An antibody Fv against an SCP domain-containing protein from Polyangia

The starting design was an antibody Fv whose two chains shared a patch of helices and loops on an SCP domain-containing protein from Polyangia. The structures and binding effects described here were computed rather than measured, and they could be mistaken.

Target: MWRALPLATLVALMASCSDGATSLRSGGGGGSSGDDGSSSGAPGSSGSAPGSSGSSTNPGGGSAAEICVATINEYRKTMGLAPYARWAEAEACSDGQAKSDGDKNAPHGAFGKCQEQGQNECPGFAGTPEKMITKCLEMMWGEGPGGGHYEAMASTRYTKVACGFATTAKGSVWSVQNFR

Starting design: VH: DVQLQESGPSLVKPSQTLSLTCSVTGDSVKSKAWSWIRKFPGNRLEYMGFVDYEGEPRYNPSLKSRISITRDTSKNQYYLDLNSVTTEDTATYYCANGVGNYWGQGTLVTVSA VL: DIVLTQSPATLSVTPGNSVSLSCRASQSISKHLHWYQQKSHESPRLLIKYASTLASGIPSRFSGSGSGTDFTLSINSVETEDFGMYFCQQYLYFPFTFGGGTKLEIK

Backbone model:
Amino acid sequence: MWRALPLATLVALMASCSDGATSLRSGGGGGSSGDDGSSSGAPGSSGSAPGSSGSSTNPGGGSAAEICVATINEYRKTMGLAPYARWAEAEACSDGQAKSDGDKNAPHGAFGKCQEQGQNECPGFAGTPEKMITKCLEMMWGEGPGGGHYEAMASTRYTKVACGFATTAKGSVWSVQNFR
Amino acid sequence: DVQLQESGPSLVKPSQTLSLTCSVTGDSVKSKAWSWIRKFPGNRLEYMGFVDYEGEPRYNPSLKSRISITRDTSKNQYYLDLNSVTTEDTATYYCANGVGNYWGQGTLVTVSA
Amino acid sequence: DIVLTQSPATLSVTPGNSVSLSCRASQSISKHLHWYQQKSHESPRLLIKYASTLASGIPSRFSGSGSGTDFTLSINSVETEDFGMYFCQQYLYFPFTFGGGTKLEIK
């Protein structure tokens, strides 16, 4: 469903919860209520320097942001699509969106503040950023053509993606993927 | 509720272009992905291609340059054109939403001299 | 192209009994598999999406399981309206492909 208004591209909205009744943070999201990932709320912010990619670090030699971009691009490859470039300059801003949205329990609540033209969001997952992002992206791609999250990941209009992460005080992990 | 209805000829001669229309009600063609799928005699199904909600088509390579899928958002319709048909294109043609969430009634197209 | 092999080709069952239908992919498709039912003279109907999620309006006697290359559609306590063709479809790798089908018929 298109909104006739801003072409800031409907946040690939809500398809994060394609089930009608339950906002499913599959595995992770469901755990956000009553479940405590843990996390002290002082996650190693991924952004260390502006304009730098890979501001956060993952255990395998890449950050959660690196895993996010690589996973999206592996899915794009199954459809013969060119990879998105990593939009490192927006990662720190994207982390801030994930934090604000997570603190307010409001998916897409800070949309538009990082120069993105589109956004996917993983609301409240269990686990580490590195693990939750692959699960969340799998669910998004599982929507298939016509799904809002899928369409953002499979777009020919965007050329780059920035992935942001935040762990809430309750220990759940939120992630945004900003497309431009 | 979303409904899809195919329309077009039931008989086409070899070498001609098969042209079908899918009329969509209950949803907008510009807000979803829309596909054409055909079923051959003998129950073999083939996914022919789709147009995504940005209007970009994707075609099964087996159909090469013979296939075109387009849409008209003002009429809430989308279309199949299949060029240079042969008797091997005889099949029941379905329009469908996405990969197959909703299907039209299907229309049998026979290619015969 | 990804080949989906469905077995058995034909399954005869007495109403009230339960059955399982197999779909095997030529390489991993993760969970990107749908199941469809098609009765005589009808259009295919989506039963199970994403390997295991019951589609809207489908009776709970239908269920799906599997990931990777091996997938199963289960029908608990088959009813007379369940007879017909069943197809699996993968939608990870383009072009998307279908299995050859399993015919479920009355024993």
């Amino acid at each position: 469903m298109w909104r006739a208004l801003p072409l800031a591209t409907l946040v690939a909205l809500m398809a994060s919860c394609s089930d009608g009744a339950t906002s499913l943070r599959s595995g992770g999201g469901g755990g956000s209520s009553g479940d405590d990932g843990s996390s002290s709320g002082a996650p190693g912010s991924s952004g260390s320097a502006p304009g730098s990619s890979g501001s956060s670090t993952n255990p395998g030699g890449g950050s959660a942001a690196e895993i996010c971009v690589a996973t999206i691009n592996e899915y794009r490859k199954t459809m013969g699509l060119a990879p998105y470039a990593r939009w490192a300059e927006a990662e720190a801003c994207s982390d801030g969106q994930a934090k604000s949205d997570g603190d307010k329990n409001a998916p897409h609540g800070a949309f538009g503040k990082c120069q993105e033209q589109g956004q996917n969001e993983c609301p409240g997952f269990a686990g580490t950023p590195e693990k939750m992002i692959t699960k969340c992206l799998e669910m998004m791609w599982g929507e298939g053509p016509g799904g809002g999250h899928y369409e953002a990941m499979a777009s020919t209009r965007y050329t780059k993606v920035a992935c942001g992460f935040a762990t809430t005080a309750k220990g759940s992990v939120w992630s945004v993927q900003n497309f431009r | 509720d979303v409904q899809l209805q195919e329309s077009g000829p039931s008989l086409v001669k070899p070498s001609q272009t098969l042209s079908l229309t899918c009329s969509v009600t209950g949803d907008s063609v510009k807000s979803k992905a829309w596909s054409w799928i055909r079923k051959f005699p003998g129950n073999r199904l083939e996914y022919m291609g789709f147009v995504d909600y940005e209007g970009e088509p994707r075609y099964n390579p087996s159909l090469k340059s013979r296939i075109s899928i387009t849409r008209d958002t003002s009429k809430n319709q989308y279309y199949l054109d299949l060029n240079s048909v042969t008797t091997e294109d005889t099949a029941t043609y379905y329009c469908a939403n996405g990969v197959g969430n909703y299907w039209g009634q299907g229309t049998l197209v026979t290619v015969s001299a | 192209d990804i080949v989906l092999t469905q077995s058995p080709a034909t399954l005869s069952v007495t109403p009230g009994n339960s059955v399982s239908l197999s779909c095997r992919a030529s390489q991993s498709i993760s969970k990107h598999l749908h199941w469809y039912q098609q009765k005589s003279h009808e259009s295919p109907r989506l039963l199970i999406k994403y390997a295991s999620t019951l589609a809207s309006g489908i009776p709970s006697r239908f269920s799906g399981s599997g990931s990777g290359t091996d997938f199963t559609l289960s029908i608990n306590s088959v009813e007379t309206e369940d007879f017909g063709m069943y197809f699996c479809q993968q939608y990870l790798y383009f072009p998307f492909t279908f299995g050859g089908g399993t015919k479920l018929e009355i024993k």

Heavy and light chain residues carry the prefixes H: and L:, and target residues have none. Numbering runs sequentially along each chain and follows no antibody scheme.

The light chain lay against two helices, with its third CDR on Tyr75, Thr78 and Met79 and residues from all three CDRs along Glu138, Trp141 and Gly142. The heavy chain's second CDR reached Glu151, Ser155 and Arg157. Between these regions, the target's loop residue Pro145 sat among H:Ala33, H:Phe50, H:Val99 and L:Phe96. Each variant was made from the baseline, the best design up to that point.

The first variant changed H:glutamate 54 to histidine and L:tyrosine 93 to valine. The glutamate had hydrogen-bonded to Ser155 and rested against Arg157, while the tyrosine lay on Thr78. The variant was predicted to bind comparably to the baseline and was not kept. The histidine stayed against Arg157 without the hydrogen bond, and the valine still met Thr78. The pose shifted and shed a few other contacts, so the contacts did not explain the level result.

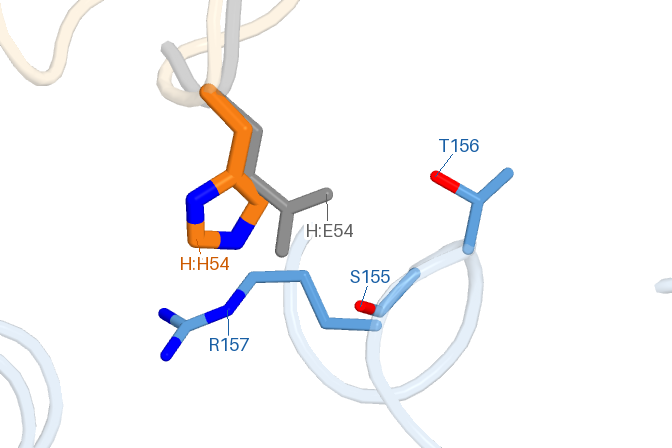
H:glutamate 54 to histidine near Ser155, Thr156 and Arg157, with the old side chain in gray, the new one in orange and the target in blue. Dashes in these pictures mark polar contacts in a single prediction; the discussion ignores those that don't recur across predictions.

Next came H:tyrosine 53 to valine and H:valine 99 to lysine, at positions that had touched Glu151 and Pro145 respectively. The predicted effect on binding was favorable, and this became the baseline. The valine still met Glu151, and the lysine only grazed Pro145, Gly146 and Gly147. In the shifted pose, H:Arg58 traded its hydrogen bond to the Met79 backbone for one to the Ala154 backbone, and L:Tyr50 lost its bond to Glu138. The Fv may simply have seated better, but neither mutation could be credited alone.

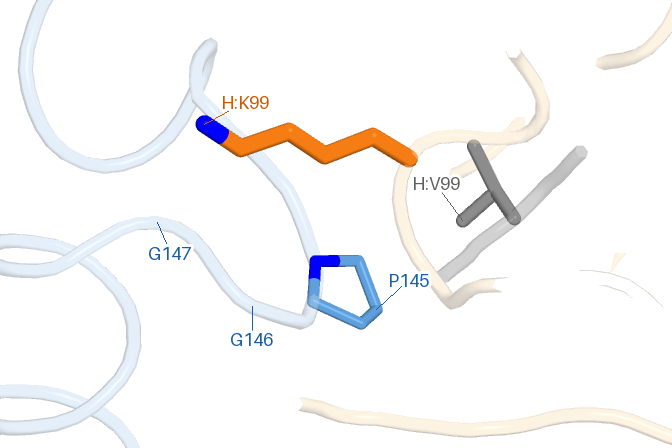
H:valine 99 to lysine near Pro145, Gly146 and Gly147, with the old binder laid onto the new pose.

The third variant took H:alanine 33 to serine and H:phenylalanine 50 to leucine. Both had touched Pro145, and the phenylalanine also reached Met79. Predicted affinity stayed level, and the baseline stood. Both new residues still met Pro145, though the leucine fell short of Met79. This side of the proline's pocket apparently tolerated modest changes in size and polarity.

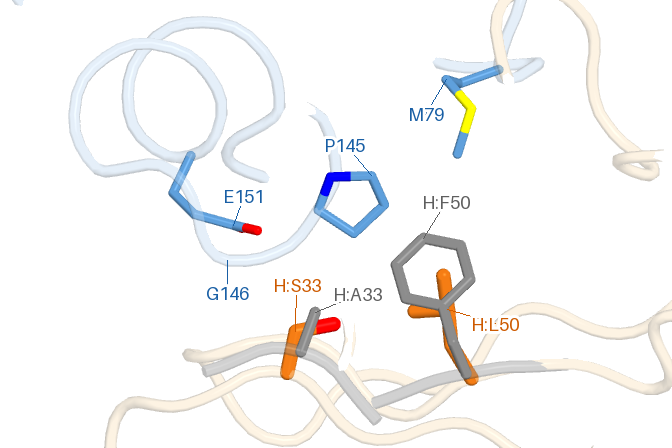
H:alanine 33 to serine and H:phenylalanine 50 to leucine, with Met79, Pro145, Gly146 and Glu151.

H:aspartate 52 to proline was then paired with L:tyrosine 50 to glutamate. The aspartate had sat near the like-charged Glu151, and the tyrosine against Gly142. The computed strength of binding persisted, so the baseline was unchanged. The proline hardly reached Glu151, the glutamate kept the Gly142 contact, and H:Arg58 lost its bond to Ala154. Relief of charge repulsion was either worth little or offset elsewhere.

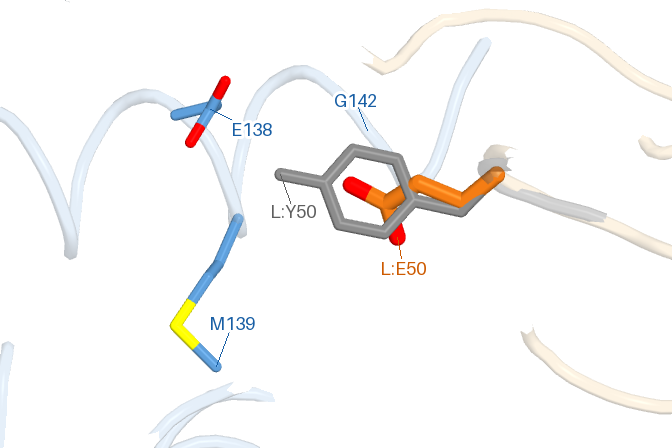
L:tyrosine 50 to glutamate near Glu138, Met139 and Gly142, with the old binder laid onto the new pose.

Another variant combined L:serine 30 to lysine with L:alanine 55 to leucine. The serine had hydrogen-bonded to Glu138, and the alanine had no stable contact. The model made it a comparable binder to the baseline, and it was set aside. The lysine bonded to Tyr75 rather than the acidic Glu138, and the leucine stayed clear of the target, consistent with an even exchange of polar contacts.

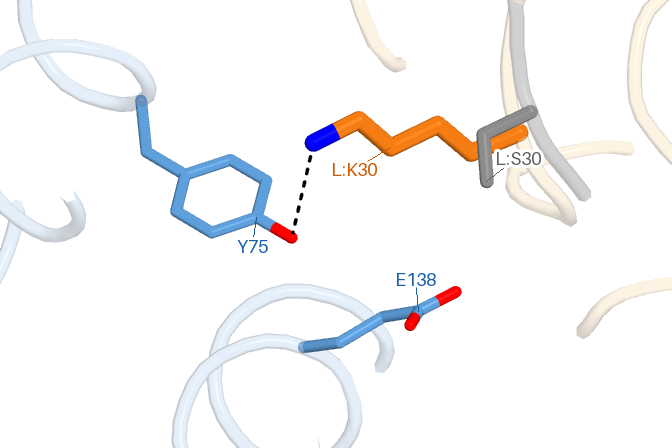
L:serine 30 to lysine, with Tyr75 and Glu138.

The sixth variant changed L:tyrosine 50 to alanine and L:phenylalanine 96 to histidine. The tyrosine had covered Gly142, and the phenylalanine had spanned Met79 and Pro145. The effect on binding was computed to be unfavorable, and both mutations were dropped. The alanine made no lasting contact, and the histidine retained only Pro145, although H:Arg58 now lay on Met79. A smaller, more polar ring probably suited these two nonpolar partners less well, but the missing tyrosine could also have mattered.

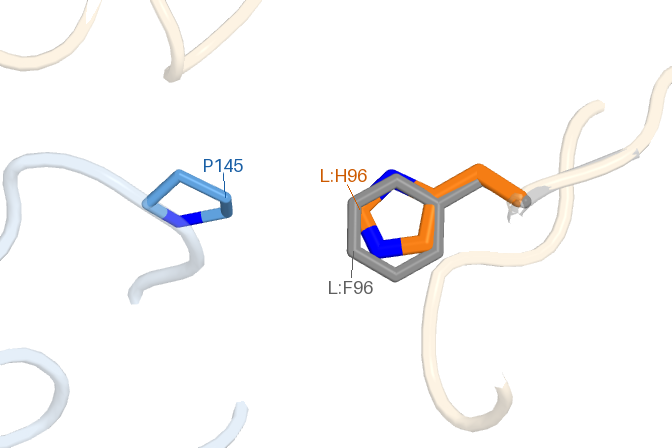
L:phenylalanine 96 to histidine beside Pro145, with the old binder laid onto the new pose.

L:leucine 92 to isoleucine then accompanied L:phenylalanine 96 to leucine. L:Leu92 had rested on Tyr75 and Thr78, with a backbone hydrogen bond to the latter, and the phenylalanine on Met79 and Pro145. Predicted affinity fell steeply, and the baseline held. The isoleucine preserved its position's contacts, but the new leucine reached only Met79. The pose shifted, and H:Ala33 and H:Phe50 also came off Pro145, suggesting that the pocket around the proline had loosened.

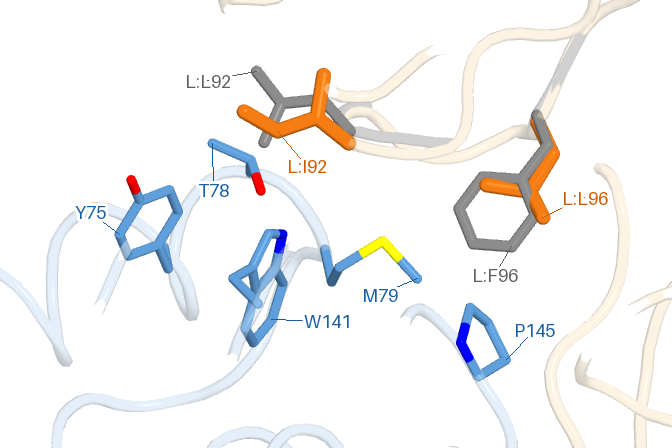
L:leucine 92 to isoleucine and L:phenylalanine 96 to leucine near Tyr75, Thr78, Met79, Trp141 and Pro145, with the old binder laid onto the new pose.

The eighth variant took L:tyrosine 50 to histidine and L:tyrosine 91 to tryptophan. Both tyrosines had lain on Gly142, and L:Tyr91 also touched Gly144 and hydrogen-bonded to the Gly142 backbone. The modelled strength of binding shrank sharply, and the variant was discarded. The histidine met Glu138 and Gly142, and the tryptophan added Trp141 to the two glycines but lost the hydrogen bond. Glycines leave their backbone exposed, and extra bulk may have been a poor substitute for a well-placed hydroxyl, though the histidine could have contributed.

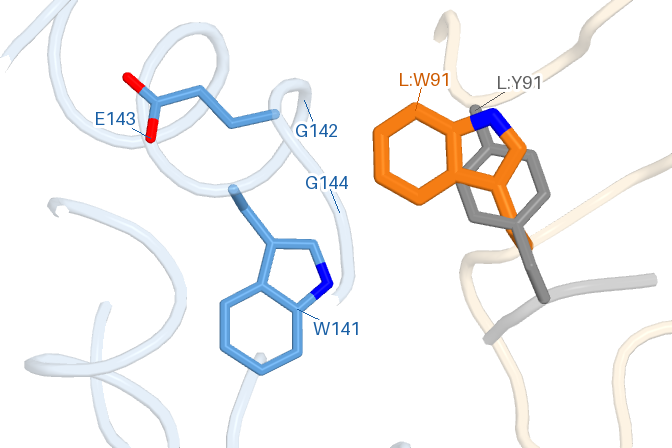
L:tyrosine 91 to tryptophan, with Trp141, Gly142, Glu143 and Gly144.

Next, L:tyrosine 93 to serine, at the Thr78 contact, joined L:phenylalanine 96 to leucine, between Met79 and Pro145. This was a weaker predicted binder than the baseline and was not retained. The serine stayed on Thr78 and bonded to its backbone, and L:His32 and L:Tyr50 gained contacts, but the leucine left Met79 and only skimmed Pro145. Since position 93 had accepted valine earlier, the lost phenylalanine was the likelier cause.

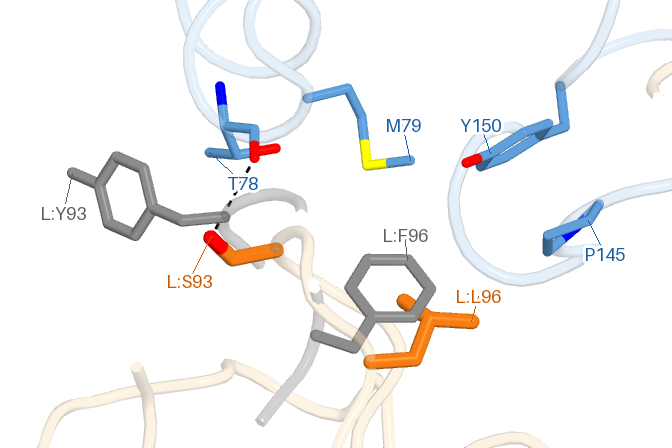
L:tyrosine 93 to serine and L:phenylalanine 96 to leucine, with Thr78, Met79, Pro145 and Tyr150.

The tenth variant changed L:serine 30 to glycine and L:lysine 31 to leucine. The serine had bonded to Glu138, which the lysine only brushed. The predicted effect on binding was essentially nil, and the baseline remained. The glycine lost contact and the leucine was as peripheral as the lysine. The serine's bond seemed dispensable, as is common where water can replace a partner.

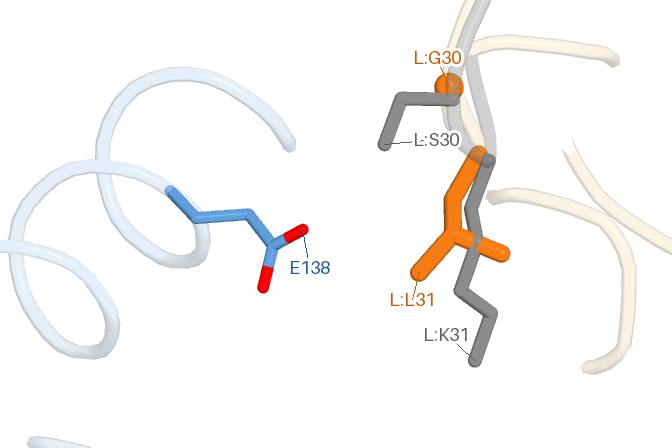
L:serine 30 to glycine and L:lysine 31 to leucine, with Glu138.

H:valine 53 to arginine was then tried with L:histidine 32 to leucine. The valine had touched Glu151 and the histidine Trp141. Computed affinity held level, and neither mutation was adopted. In a shifted pose, the arginine lay on Gly146 and Glu151 and bonded to the latter through its own backbone, while the leucine met Trp141 and Gly142. No salt bridge appeared, which may be why the positive charge brought no evident gain.

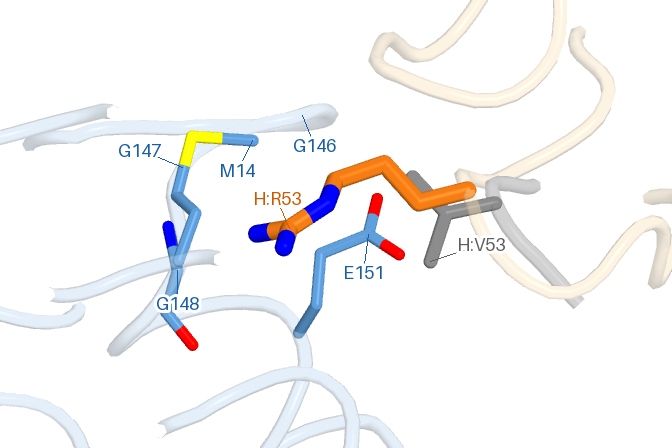
H:valine 53 to arginine near Gly146, Gly147, Gly148 and Glu151.

The twelfth variant made the mutations H:aspartate 52 to asparagine, beside Glu151, and L:phenylalanine 96 to tyrosine, against Met79 and Pro145. The expected strength of binding was about the same, and the baseline stayed. The asparagine scarcely touched Glu151, while the tyrosine kept both partners and hydrogen-bonded to Tyr150. As the pose shifted, H:Glu56 bonded to Thr156 and L:Tyr50 to Glu138, but H:Arg58 released Ala154. Retaining a six-membered aromatic ring at position 96 probably preserved the packing.

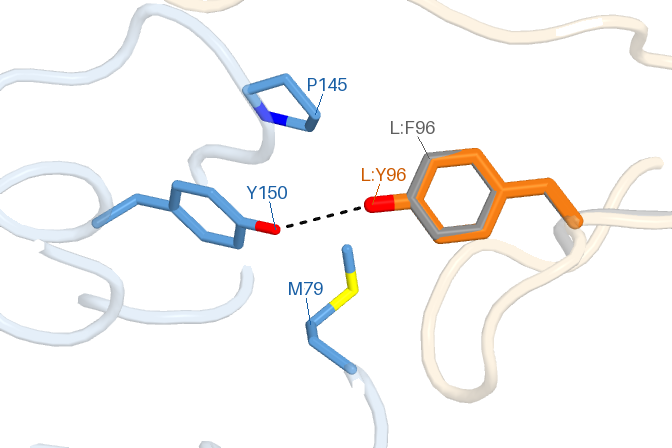
L:phenylalanine 96 to tyrosine near Met79, Pro145 and Tyr150, with the old binder laid onto the new pose.

L:tyrosine 91 to phenylalanine was then combined with L:phenylalanine 96 to leucine. The tyrosine had covered Gly142 and Gly144 and bonded to the Gly142 backbone, and the phenylalanine had bridged Met79 and Pro145. The model gave a far weaker binder than the baseline, and it was rejected. The new phenylalanine covered both glycines without the hydrogen bond, and the leucine only grazed Pro145, which H:Ala33 and H:Phe50 no longer met. Both losses plausibly counted, though their shares could not be separated.

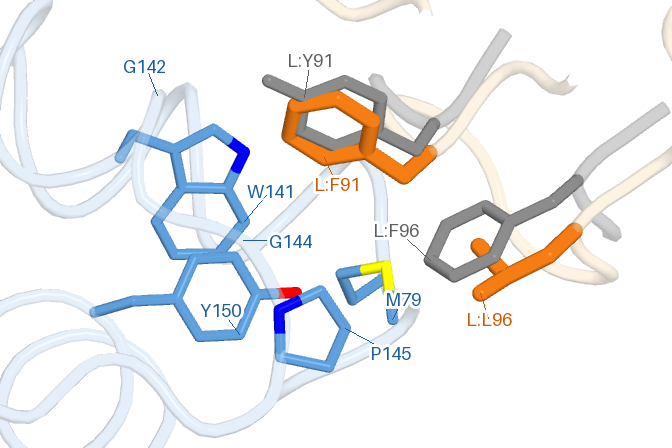
L:tyrosine 91 to phenylalanine and L:phenylalanine 96 to leucine, with Met79, Trp141, Gly142, Gly144, Pro145 and Tyr150.

Another variant changed H:aspartate 52 to threonine and L:histidine 32 to phenylalanine. The aspartate had been close to Glu151, and the histidine against Trp141. The predicted effect on binding was favorable, and this became the baseline. The threonine hardly touched Glu151, whereas the phenylalanine nestled against Tyr75, Glu138, Trp141 and Gly142. H:Val53 also reached Gly146, and L:Tyr50 regained its bond to Glu138. Earlier variants lacking the aspartate had shown no gain, so the ring's broader packing was the likelier explanation, although it was never tested alone.

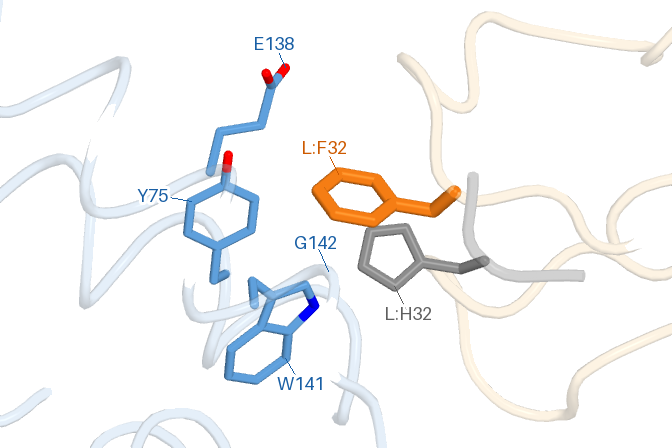
L:histidine 32 to phenylalanine, with Tyr75, Glu138, Trp141 and Gly142.

That design was the best overall, carrying H:Thr52, H:Val53, H:Lys99 and L:Phe32. It was predicted to bind far better than the start, with a confidently modelled interface.

Final design: VH: DVQLQESGPSLVKPSQTLSLTCSVTGDSVKSKAWSWIRKFPGNRLEYMGFVTVEGEPRYNPSLKSRISITRDTSKNQYYLDLNSVTTEDTATYYCANGKGNYWGQGTLVTVSA VL: DIVLTQSPATLSVTPGNSVSLSCRASQSISKFLHWYQQKSHESPRLLIKYASTLASGIPSRFSGSGSGTDFTLSINSVETEDFGMYFCQQYLYFPFTFGGGTKLEIK

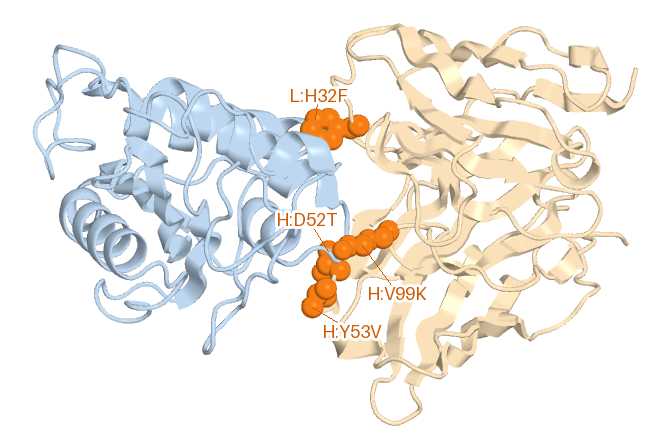
The whole final complex, with the target in pale blue, the binder in pale orange and the side chains that differ from the start as orange spheres.

Against this target, the predictions favored aromatic light chain residues at the center: phenylalanine or tyrosine at L:96 to span Met79 and Pro145, tyrosine at L:91 to bond to the Gly142 backbone, and phenylalanine at L:32 against Tyr75 and Trp141. Around them, the best model had backbone hydrogen bonds from L:Leu92 and L:Phe94 to Thr78 and from H:Lys99 to Pro145, a salt bridge from H:Glu54 to Arg157, and the small, uncharged H:Thr52 and H:Val53 near Glu151. L:30, L:31, H:33 and H:50 appeared more forgiving. Although every mutation was tested in a pair, the predictions argued against leucine or histidine at L:96 and against giving up the hydroxyl at L:91, even in exchange for more contact surface.